The target is 7,8-dihydroneopterin aldolase from Propionibacterium.

Target sequence: MPGKLVPGRTRIVVNGLRVMARHGVLPGERVEEQPFVIDVELIVDEPDADELSRAVSYADIARRAVRQVETAPVNLIETLAARIADSCRELPGIHAVAVCVHKPQAPIGFPFQDVSVTVVRDSGNTEQPA

Starting minibinder sequence: SAAERQGERDLAQLRELVRETRSAAQLRRILRLFRAVLEHARRRRASGEPPPGETPEDAALLEWYLENEARFQVAFAEGERRVAELEQ

The two are predicted to dock like this:
Amino acid sequence: MPGKLVPGRTRIVVNGLRVMARHGVLPGERVEEQPFVIDVELIVDEPDADELSRAVSYADIARRAVRQVETAPVNLIETLAARIADSCRELPGIHAVAVCVHKPQAPIGFPFQDVSVTVVRDSGNTEQPA
Amino acid sequence: SAAERQGERDLAQLRELVRETRSAAQLRRILRLFRAVLEHARRRRASGEPPPGETPEDAALLEWYLENEARFQVAFAEGERRVAELEQ
Repeated sequence: MPGKLVPGRTRIVVNGLRVMARHGVLPGERVEEQPFVIDVELIVDEPDADELSRAVSYADIARRAVRQVETAPVNLIETLAARIADSCRELPGIHAVAVCVHKPQAPIGFPFQDVSVTVVRDSGNTEQPA
Repeated sequence: SAAERQGERDLAQLRELVRETRSAAQLRRILRLFRAVLEHARRRRASGEPPPGETPEDAALLEWYLENEARFQVAFAEGERRVAELEQ
């Protein structure tokens, strides 16, 4: 569970971002696209006014996640999840990020419903020592 | 060579997956992925233009696949028979 949801904070969730990409270690996974599904959860400060400039943009979250999935292939979905989480941490006011990467067509040789990996990042940056 | 060693590992992996995969859908997926590498190698050779960022090791591996295609075709045939068995 990313970060603690306490008074004065809110949880933003963007679920089900479907992106076609070529990640994996098995031959052919770098040649043929397969679907990846991304869920992103952020813990942020509540906006201090009813203004778009005071909120974390859902569109920016999605754009960052999609960009990271469409960029250079990686071997492990753990690496992909970490890459997305690190990008999302760059947004202002982030206390915590959780990114889940699903690989529903993973070629593992057994029947299954889904394969996923979750990476969590906490930020201590909101309290920088002087 | 690095390409030969990697190619041999890939073929061995295909053979193992054909033996051990427990789902027809999964085995079809695996066979498709390995066939896709061979198709990619054929298209690359036919076009004469390597993709951007291709390394000499990448090119050598693709050529190794084409030189060893008959060995892959044997494994594919075994894989298709096994798919039929798994669908029983």

Every structure and outcome here is a computed prediction, and none rests on a binding measurement.

What happens when the binder takes T21S in a loop and R29Y in helix 2? The pair is predicted to be beneficial and is carried forward. Ser21 rests against target Gly109, as threonine did. Tyr29 gives up arginine's hydrogen bonds to target Gln34 and the Gln105 backbone and lies against Pro107, a natural partner for an aromatic ring. Binder Ile30 also reaches that proline, and binder Ser23 gains a backbone hydrogen bond to Gly109, though some packing on target Glu29 and Glu32 is lost. Neither substitution can take sole credit.

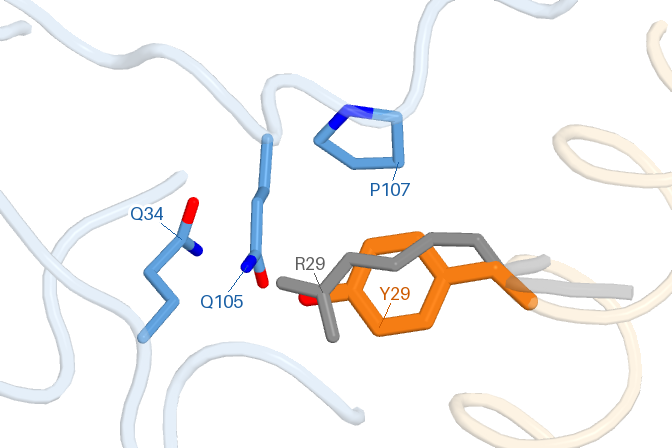
R29Y is shown with the old side chain in gray, the new one in orange, and target Gln34, Gln105 and Pro107 in blue. Only one of the repeated predictions is pictured each time, with dashes for its possible hydrogen bonds; the text goes by what most predictions agree on, which may be fewer bonds.

How does L33N, in helix 2, fare? The variant is far less likely to bind, by the model. Leucine spans target Gly28, Glu32 and Pro107, whereas asparagine contacts only Gly28, hydrogen bonding to its backbone. One new polar bond apparently cannot replace that broad nonpolar fit.

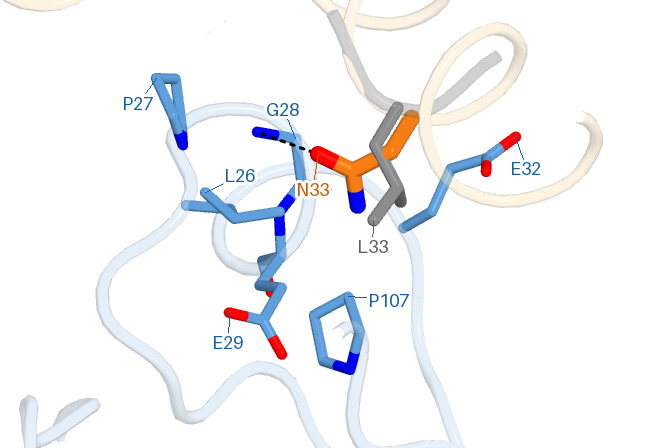
L33N is shown with target Gly28, Glu29, Glu32 and Pro107.

What if L17Y, R22S, Q26M and H40F arrive together? They are predicted to be strongly deleterious, and the model cannot place the binder reliably. Methionine cannot form the hydrogen bonds that binder Gln26 makes to the target backbone at Ala106, Ile108 and Gly109, but that is only one possible cause.

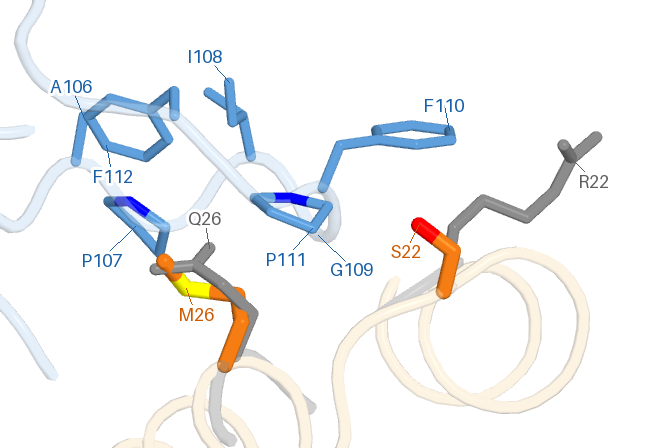
Q26M and R22S appear beside target residues Ala106 to Phe112.

Does pairing S21R in the loop with H40D in helix 2 help or hurt? By the model, binding becomes much less likely. Arg21 only grazes target Gly109 and Phe110, and its neighbor Arg22 loses a backbone hydrogen bond to Gly109. Asp40 still meets target Val31, but sets a charge against a nonpolar side chain. Either change could be costly.

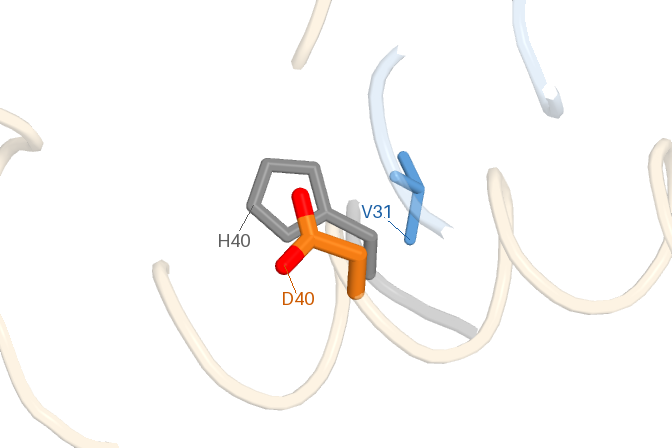
H40D is drawn next to target Val31.

What comes of S21E with A36R? The predicted effect is strongly deleterious, with no dependable bound arrangement. In the best design so far, small side chains at these positions sit against target Gly109 and Glu32, respectively. Arginine could in principle pair with Glu32, but complementary charge may count for little if space is tight.

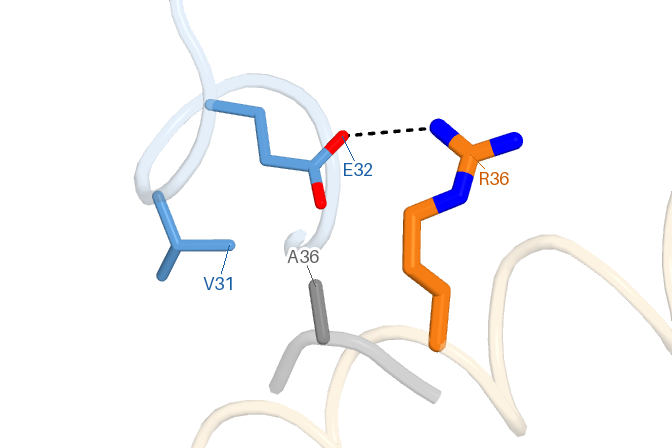
A36R is shown with target Val31 and Glu32.

And if S21E comes with A36L instead? This variant is also far less likely to bind, by the model, and its placement is again uncertain. The shared Glu21 may disturb the binder's loop, or position 36 may lack room for either larger residue. The two variants cannot separate these explanations.

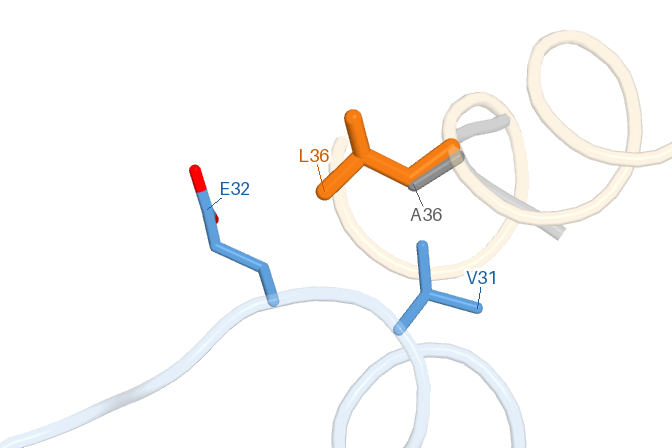
A36L is shown with target Val31 and Glu32.

What does S23T, one extra methyl group in the loop, do? It is predicted to be deleterious. Thr23 keeps serine's contact with target Pro111 but loses the backbone hydrogen bond to Gly109. Threonine branches close to the main chain, so it may shift the loop's shape: a side chain can influence a bond in which it takes no part.

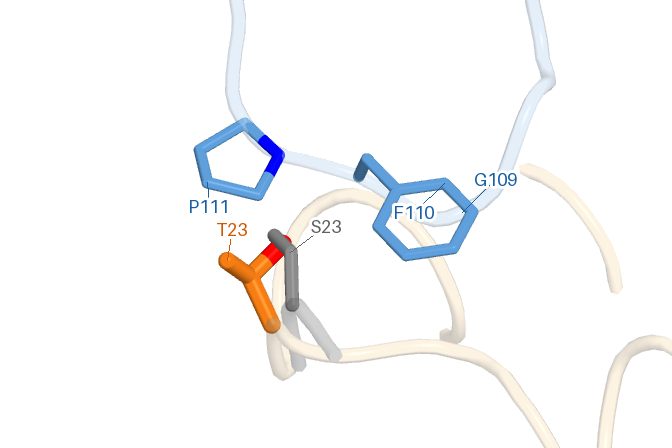
S23T appears with target Gly109, Phe110 and Pro111.

How does the design respond to Q26E in helix 2? The model makes it much less likely to bind. Glu26 still touches target Gly109, but the hydrogen bonds to the backbone of Ala106, Ile108 and Gly109 vanish, as does binder Ser23's bond to Gly109. Glutamine's amide can donate hydrogen bonds to backbone carbonyls, while the similarly shaped, charged glutamate cannot, which probably explains the loss.

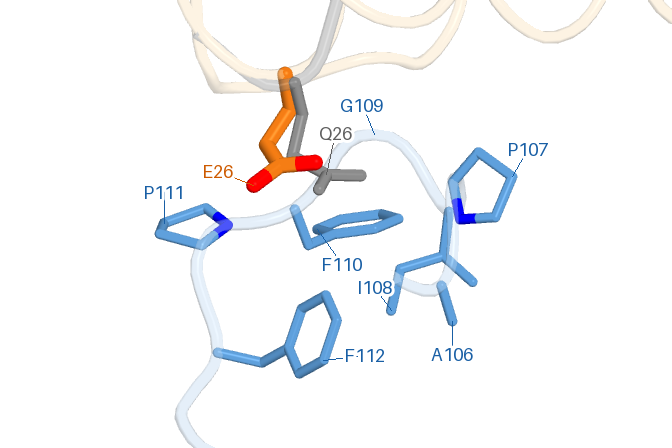
Q26E is drawn against target residues Ala106 to Phe112.

What about an aromatic ring in helix 2, through L33Y? This substitution is predicted to be strongly deleterious. Tyr33 keeps leucine's target partners and adds Glu29, but binder Tyr29 loses its contact with target Pro107. The larger ring may crowd its neighbor one helical turn away. Together with L33N, this suggests that both leucine's size and its nonpolar character matter.

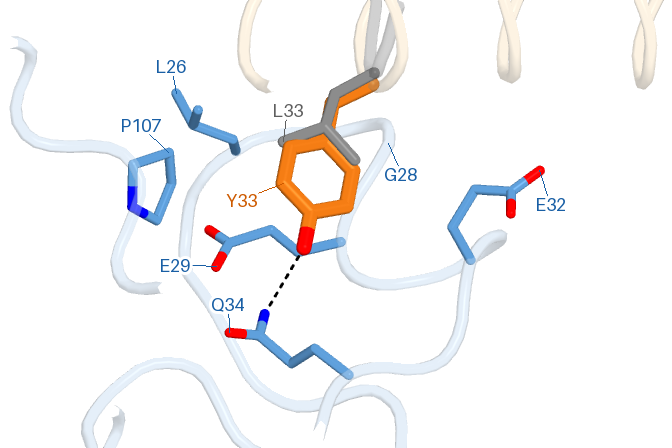
L33Y is shown among target Gly28, Glu29, Glu32 and Pro107.

Where do D10Y, L17Q, H40L and P51G lead? The variant is less likely to bind, by the model. In helix 1, Tyr10 stays on target Pro27, but Gln17 loses leucine's packing against Leu26 and merely brushes Pro107 to Gly109. Binder Leu40 hardly reaches target Val31, and loop position 51 has no lasting target contact either way. Looser packing at 17 and 40 is a plausible cause.

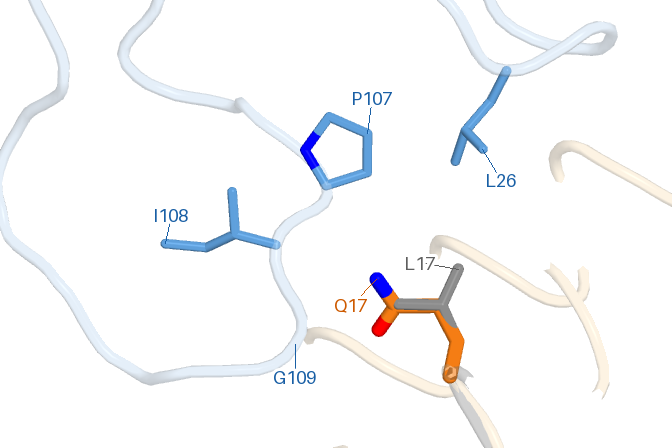
L17Q appears with target Leu26, Pro107, Ile108 and Gly109.

What follows from R22E in the loop and F34V in helix 2? Together they are predicted to be deleterious. Despite the reversed charge, Glu22 retains the backbone bond to target Gly109 and the contact with Phe110. Val34, however, loses target Leu26 and scarcely reaches Pro27, both of which phenylalanine covered. Binder Ile30 picks up Leu26, but the missing ring still seems the likelier cause.

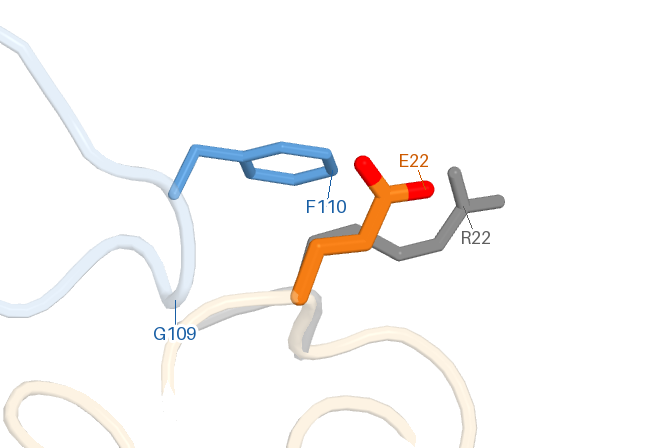
R22E is drawn with target Gly109 and Phe110.

How do Y29F and F34L, both in helix 2, compare with the best design so far? Binding is far less likely, by the model. Phe29 remains on target Pro107, while Leu34 keeps Pro27 but loses Leu26, and binder Leu33 adds target Glu29. Shrinking Phe34 again accompanies a setback, though the contacts do not explain why this one is so large. Tyr29's hydroxyl may also matter.

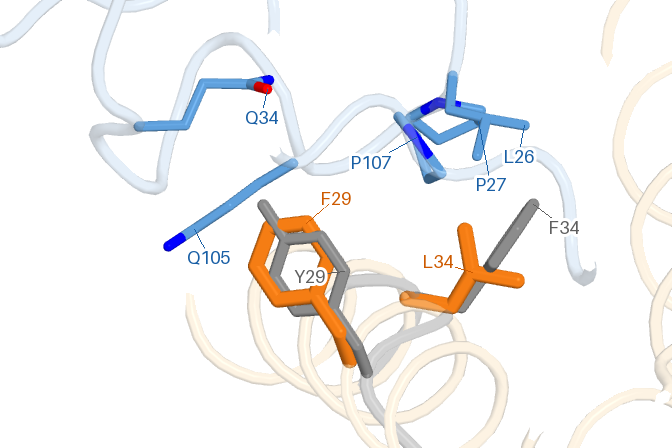
Y29F and F34L are shown with target Leu26, Pro27, Gln34, Gln105 and Pro107.

What is the effect of D10N in helix 1? It is predicted to be beneficial, and it joins the best design so far. Asn10 lies against target Pro27 just as aspartate did, so the contacts offer no explanation. A neutral amide may be easier than a charge to shield from water beside a proline ring.

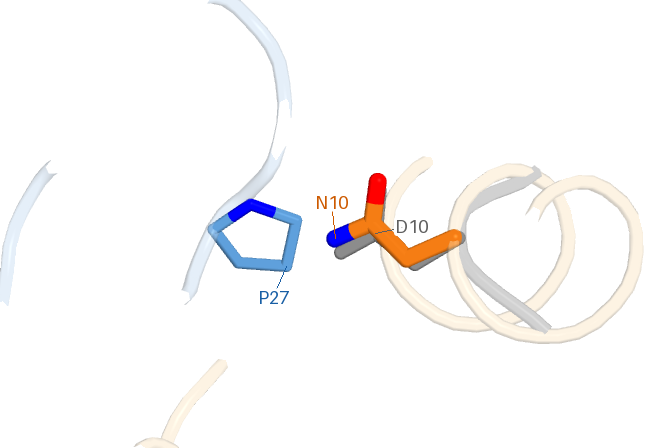
D10N appears beside target Pro27.

Now what do Q13K, V37F, R43K and Y65F do as a group? The variant is more likely to bind, by the model, and all four are kept. Phe37 takes over valine's contact with target Pro27, and Phe65 in helix 3 settles against the same proline, which tyrosine only skimmed. Lys13 has less contact with target Leu26 than glutamine had, and position 43 still makes no stable target contact. A fuller aromatic enclosure of Pro27 is a reasonable explanation, although no substitution is tested alone.

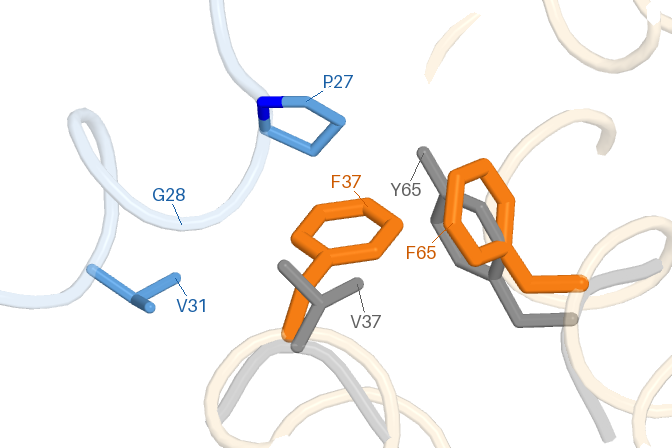
V37F and Y65F are drawn with target Pro27, Gly28 and Val31.

What happens with F37S and H40W along helix 2? The pair is predicted to be strongly deleterious. Ser37 still touches target Pro27 and Trp40 still touches Val31, so the partners alone do not account for it. Serine offers the proline much less nonpolar surface, and tryptophan may be too bulky for its site.

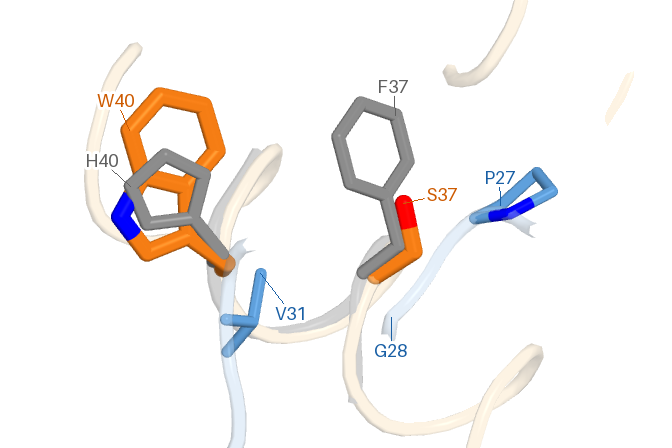
F37S and H40W are shown with target Pro27, Gly28 and Val31.

How does a variant with N10Y, Q26Y, R32P and L33R turn out? It is much less likely to bind, by the model, which finds no trustworthy way to seat it. The substitutions remove Gln26's hydrogen-bonding amide, Arg32's salt bridge to target Glu32 and Leu33's nonpolar side chain. Proline may also distort helix 2, so the blame cannot be assigned.

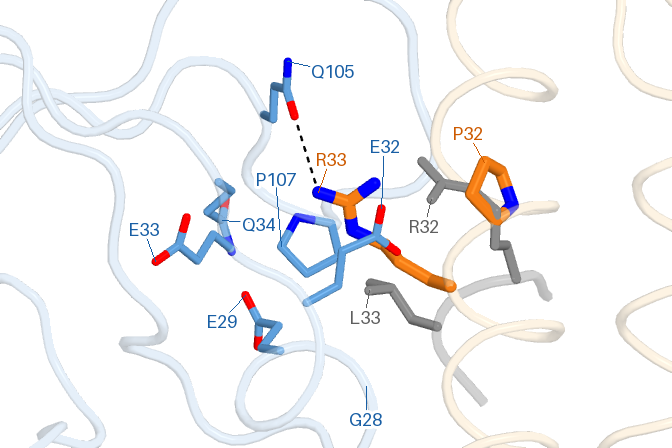
L33R and R32P appear with target Gly28, Glu29, Glu32 and Pro107.

What does P51D, in a binder loop, change? It is predicted to be neutral and is not carried forward. Neither proline nor aspartate makes a persistent contact with the target, which may be why the exchange matters so little.

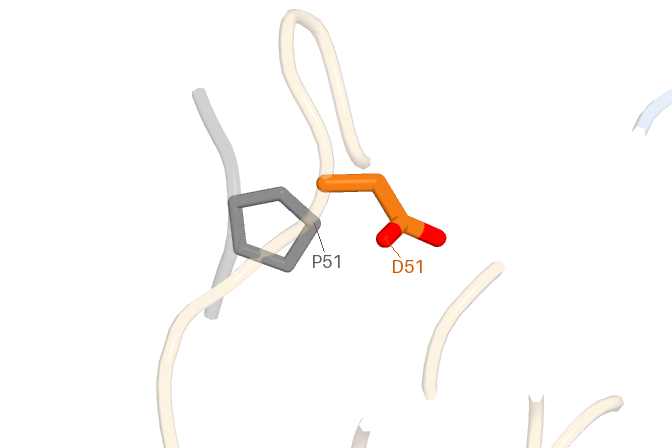
P51D is shown with no target residue near enough to draw.

The best design overall carries D10N, Q13K, T21S, R29Y, V37F, R43K and Y65F. By the model, it is far more likely to bind than the starting design, and its interface is confidently predicted.

Final sequence: SAAERQGERNLAKLRELVRESRSAAQLRYILRLFRAFLEHARKRRASGEPPPGETPEDAALLEWFLENEARFQVAFAEGERRVAELEQ

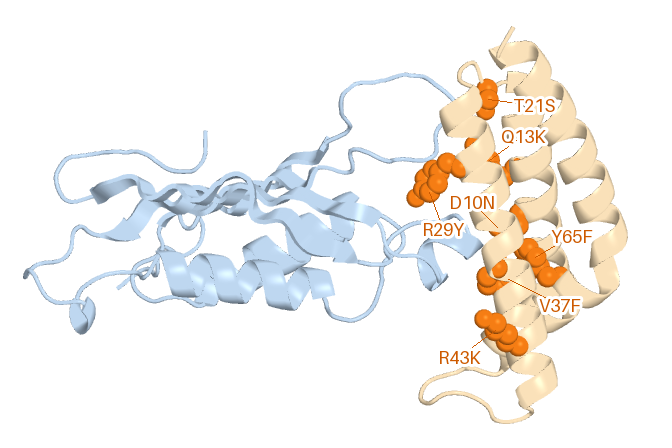
The whole final complex shows the target in pale blue, the binder in pale orange, and side chains that differ from the start as orange spheres.

The predictions favor a binder that engages two stretches of this target. Along target Ala106 to Pro111, they favor hydrogen bonds to the backbone, from a glutamine at binder position 26 and from the main chain at 22 and 23, with small serines at 21 and 23. Binder Tyr29 and Ile30 cover target Pro107, and a leucine at 33 bridges to the other stretch.

Along target Leu26 to Glu32, they favor surrounding Pro27 with binder phenylalanines at 34, 37 and 65 and a neutral asparagine at 10, while retaining His40 against target Val31 and Arg32 paired with target Glu32. They disfavor an acid at 26, threonine at 23, and a small polar or bulky aromatic residue at 33. Less certainly, since these changes come only in combinations, they also disfavor long charged residues at 21, larger ones at 36, and the loss of a ring at 34 or 37.